Designing a minibinder for YqfC

The binder covers two stretches of strand on the sporulation protein YqfC from Monoglobus, a surface mixing hydrophobic side chains with exposed backbone. Every structure and binding outcome here comes from computation, not experiment.

Target sequence: MSKNKPSRKRDNQNNQPSLKEKLADAIDISKNVMLGVPLVTMVGDRELTIENYVGIIEYGEDIIRIKCKAVNVSITGKNLELKTMTDEFLYITGRFKCFSYEY

Starting binder, 75 residues: SEEERFRRVAEELGKRYGVDKEIVLDLLRQKNLKNVIEIIFEDGRAKIRRRKGGEIINVEIPLELFKEIVKAQNQ

The binder's first strand pairs with the target around K83 and M85, its third helix lies across target I56, I57 and Y59, and a loop reaches target Y53 and V54. Substitutions are always in the binder. Each variant is compared with the parent sequence, the best design so far, and replaces it only by improving on it.

Does E55R weaken binding?

Result: No, it is predicted to strengthen it, and R55 is carried forward. This position in the binder's third strand has no steady target contact with either residue. The charge reversal may act indirectly, but the contacts offer no explanation.

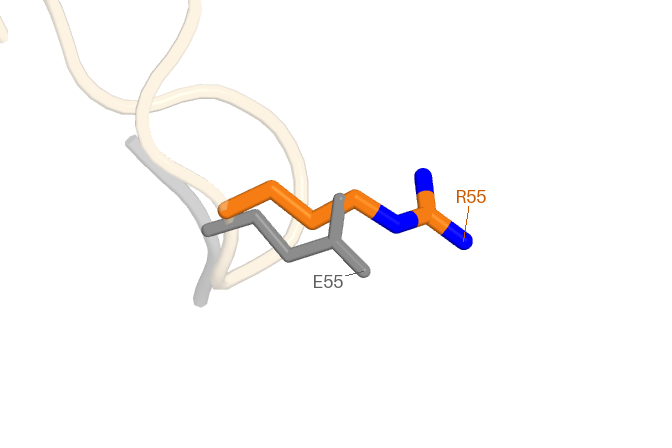
E55R, with no target residue near enough to draw; close-ups show old side chains in gray, new ones in orange and target residues in blue. Throughout, dashed lines are the polar contacts of just the one model drawn; only those that persist from model to model count as bonds in the text.

Does V36I + N74A make the association less stable?

Result: Yes, far less stable in the model, which finds no reliable pose. In the parent, loop residue V36 grazes target D87, while helix residue N74 packs on target I57 and hydrogen-bonds to the backbone of I56 and I57. Alanine cannot make those bonds, though the paired change leaves the blame unassigned.

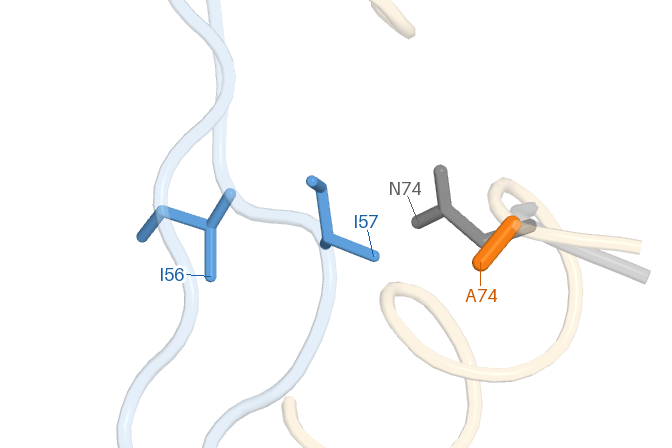
N74A beside target I56 and I57.

If V70I + N74H were made, would binding suffer?

Result: Yes, predicted binding would suffer. In the third helix, I70 covers target I56 and I57 as valine does. H74 still touches I57 but lacks the backbone hydrogen bonds, a plausible cost, although neither substitution is tested alone.

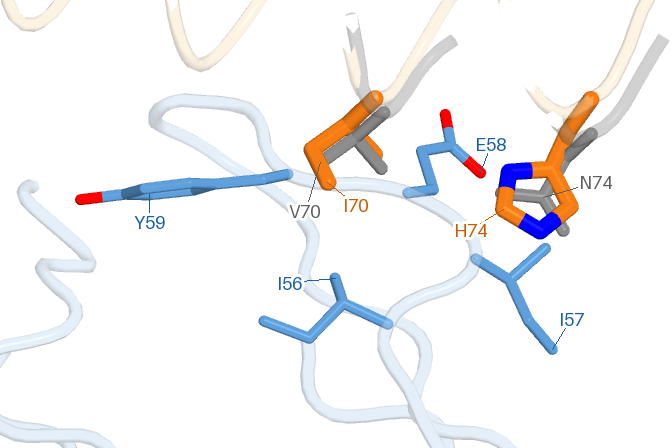
V70I + N74H with target I56, I57, E58 and Y59.

Is R50K bad news for binding?

Result: No, the prediction is good news, and K50 joins the parent sequence. This second-strand position stays positively charged, and neither side chain holds a steady target contact, so the gain is unexplained.

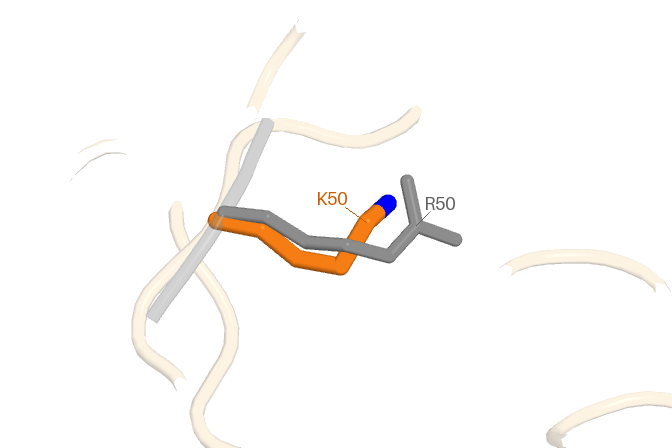
R50K, with no target residue near enough to draw.

Suppose only variants that improve binding are affordable. Does F66Y qualify?

Result: It doesn't; predicted binding falls sharply. Both rings pack from the third helix onto target Y59, and binder F41 now touches Y59 too. The added hydroxyl may be poorly accommodated in a hydrophobic space, though no lost contact accounts for the fall.

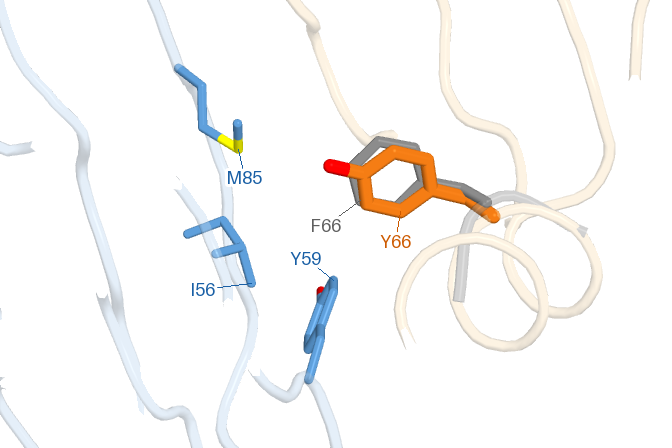
F66Y with target I56, Y59 and M85.

Is N32Y + I37D better, worse or a tie?

Result: Better, by prediction, and both substitutions are kept. In the loop, N32 touches target V54, whereas Y32 also reaches target K67, whose long side chain can lie against a ring. First-strand position 37 only brushes target M85, T86 and D87, before and after. The added contact points toward tyrosine, but this variant cannot divide the credit.

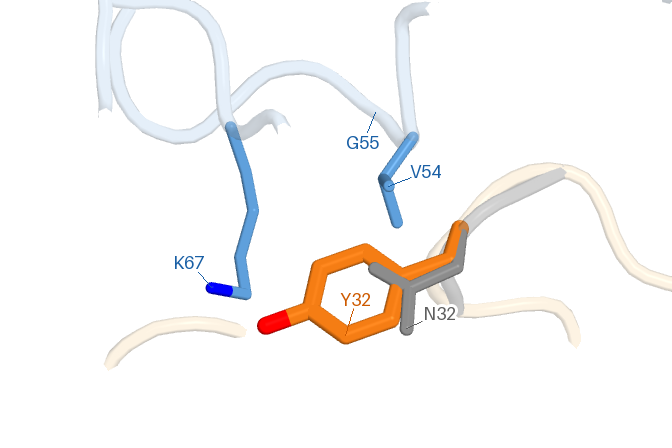
N32Y with target V54, G55 and K67.

Does I40S weaken binding?

Result: Yes, the model says it does. I40, in the pairing strand, rests on target T84; serine gives that up and merely grazes target K83. A small polar residue probably sacrifices both hydrophobic cover and isoleucine's preference for strands.

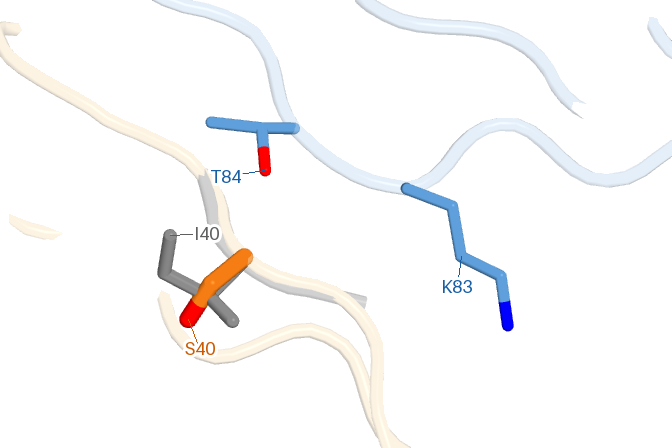
I40S with target K83 and T84.

Does V70Y destabilize the complex?

Result: Yes, the computed association is much less stable, with no dependable pose. V70 sits where the third helix meets target I56 and I57, and tyrosine is probably too large for that gap.

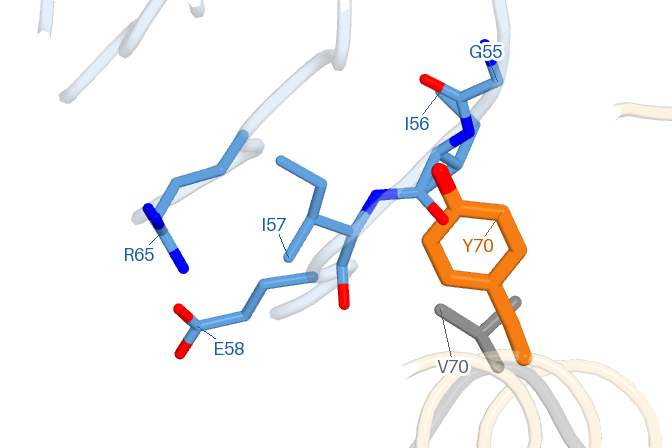
V70Y laid onto the parent's pose, with target G55, I56, I57, E58 and R65.

Would binding suffer with N74A alone?

Result: Yes, it is expected to. Alanine loses the hydrogen bonds to the backbone of target I56 and I57 and hardly reaches I57 at all. Together with the histidine variant, this suggests that asparagine's amide suits the exposed strand edge.

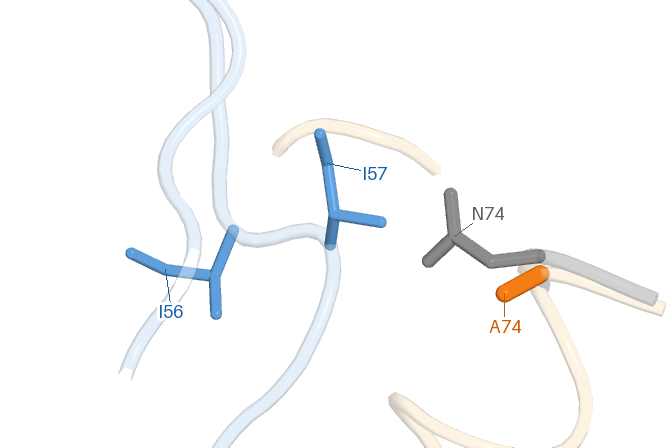
N74A with target I56 and I57.

May we ask whether F41Y + L63T is bad news?

Result: Yes, very bad news for predicted binding. In the parent, strand residue F41 packs on target L82, K83 and M85, and helix residue L63 on target Y59. Now the binder shifts: Y41 lies against target M42, G44, D45, F96 and K97, hydrogen-bonding to the backbone of G44 and K97, while T63 meets G44 and D45. Contacts with target Y53, V54 and T86 vanish. Both substitutions add polarity to hydrophobic contacts, and either could be responsible.

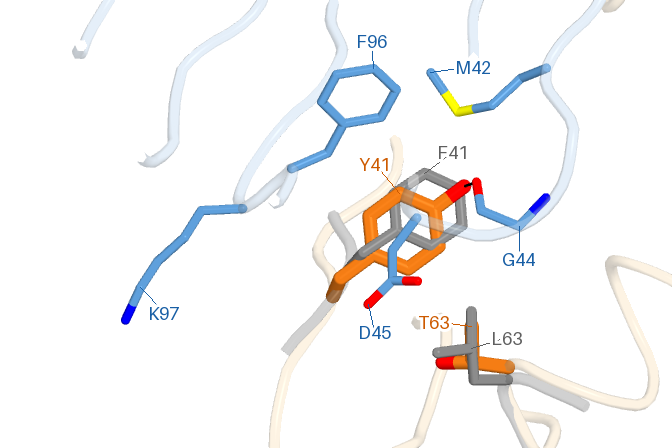
F41Y + L63T, with the old binder laid onto the new pose, near target M42, G44, D45, F96 and K97.

On a budget reserved for improvements, does L33W qualify?

Result: It doesn't; modelled binding goes down. Loop residue L33 touches target Y53 and M85, while tryptophan keeps only M85, and binder E38 slips off target T86. The double ring may be too bulky here, though the contacts do not establish that.

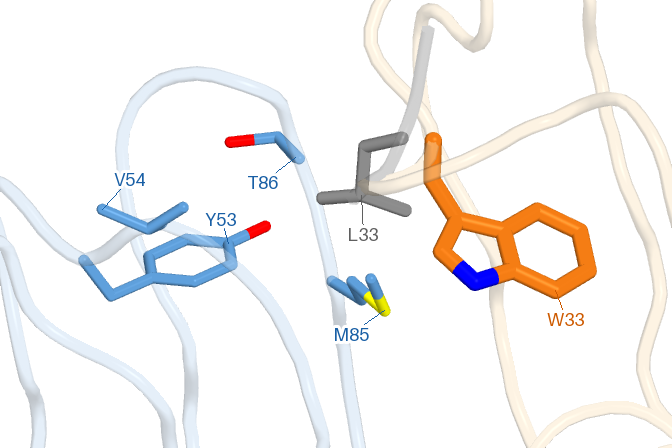
L33W with target Y53, V54, M85 and T86.

Which tag fits Y32N + N74A: better, worse or tie?

Result: Worse, by a wide predicted margin. N32 keeps target V54 but loses target K67, A74 again forfeits the backbone hydrogen bonds, and binder V70 leaves target I57. N74A alone costs less on this same parent, which suggests that Y32 makes its own contribution.

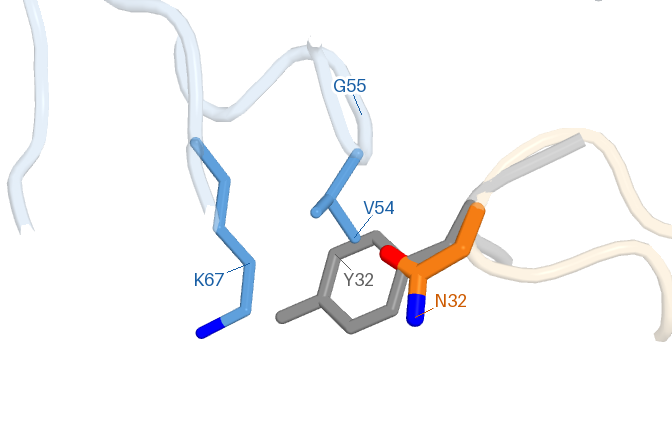
Y32N with target V54, G55 and K67.

Does F41V weaken binding?

Result: Yes, greatly, in the prediction. Valine preserves the strand's backbone hydrogen bond with target K83 and touches E81, L82 and K83, but misses M85. Binder I40 also loses target T84. Strand pairing apparently needs the support of a larger hydrophobic side chain.

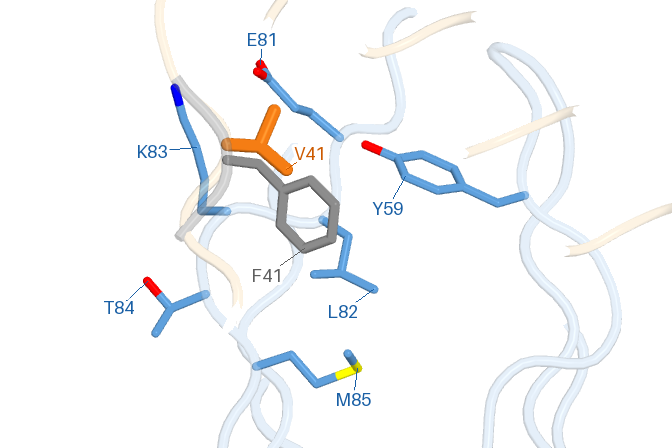
F41V with target Y59 and E81 through M85.

Does Y32W make the association less stable?

Result: Yes, modelled stability drops steeply. Tryptophan retains target V54 and K67 and adds G55 and a backbone hydrogen bond with I56, while binder L33 loses target Y53. The larger ring may strain the loop, but the contacts do not explain so large a loss.

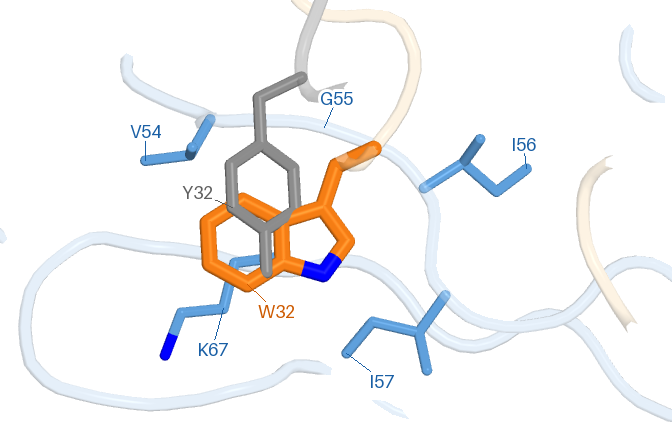
Y32W with target V54, G55, I56, I57 and K67.

If L33F were made, would binding suffer?

Result: No, predicted binding would improve, and F33 enters the parent sequence. Phenylalanine stays on target M85 and leaves Y53, while binder Y32 gains target G55. Tryptophan also leaves Y53, so that contact cannot separate the two outcomes. A single ring may simply fit better against the methionine.

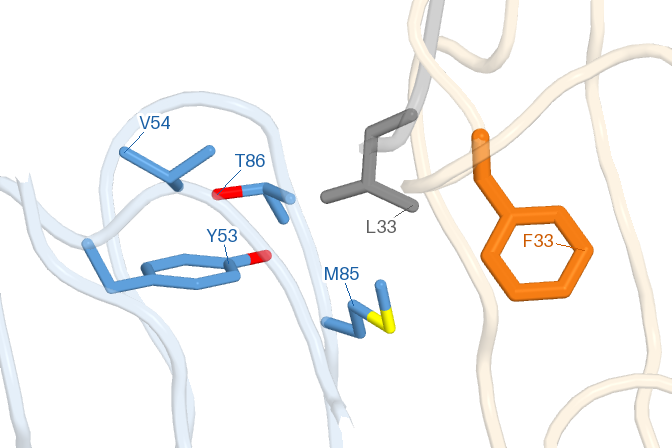
L33F with target Y53, V54, M85 and T86.

Is E38I bad news for the binder?

Result: Neither good nor bad; computed binding is about the same, so E38 stays. In the first strand, glutamate only skims target M85 and T86, whereas isoleucine packs on T84 and T86. The extra packing brings no evident benefit.

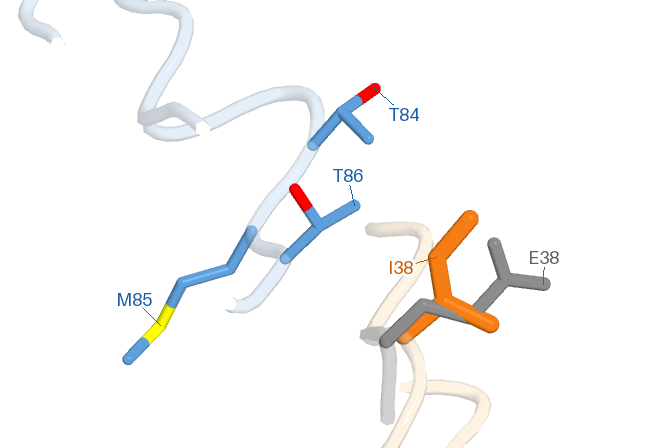
E38I with target T84, M85 and T86.

If we can pay only for stronger binding, does L63Y qualify?

Result: It doesn't; predicted binding drops heavily, and no trustworthy pose emerges. L63 packs from the third helix onto target Y59, where a longer, rigid ring probably cannot be accommodated.

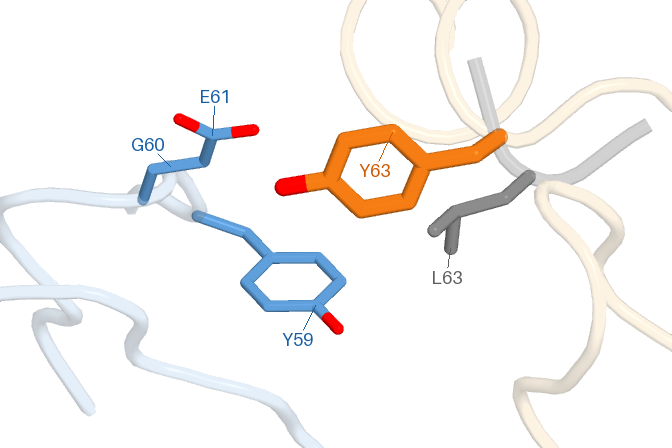
L63Y with target Y59, G60 and E61.

The best design overall carries N32Y + L33F + I37D + R50K + E55R. It is predicted to bind far better than the start, with a confidently modelled interface.

Final binder: SEEERFRRVAEELGKRYGVDKEIVLDLLRQKYFKNVDEIIFEDGRAKIRKRKGGRIINVEIPLELFKEIVKAQNQ

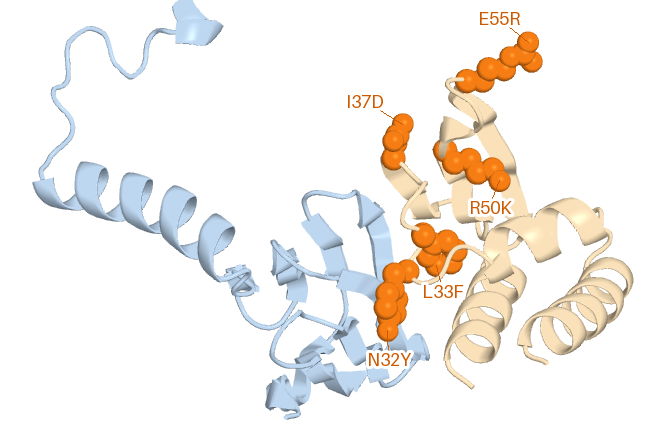
The final complex, with the target in pale blue, the binder in pale orange and side chains that differ from the start as orange spheres.

What does this target want? The predictions favor a binder strand whose I39 and F41 pair with the backbone of target M85 and K83, with hydrophobic I40 on target T84 and the large F41 ring across L82, K83 and M85. In the helix, they favor keeping binder L63, F66 and K67 against target Y59, compact V70 on target I56 and I57, and the N74 amide at their backbone. In the loop, they favor single rings: Y32 over target V54, G55 and K67, and F33 on target M85. Binder K50 and R55 help for reasons the contacts do not reveal.

They disfavor tyrosine at binder positions 63, 66 and 70, tryptophan at 32 and 33, serine at 40, valine at 41, and giving up the hydrogen bonds at 74. Fit appears to matter more here than simply touching more of the target.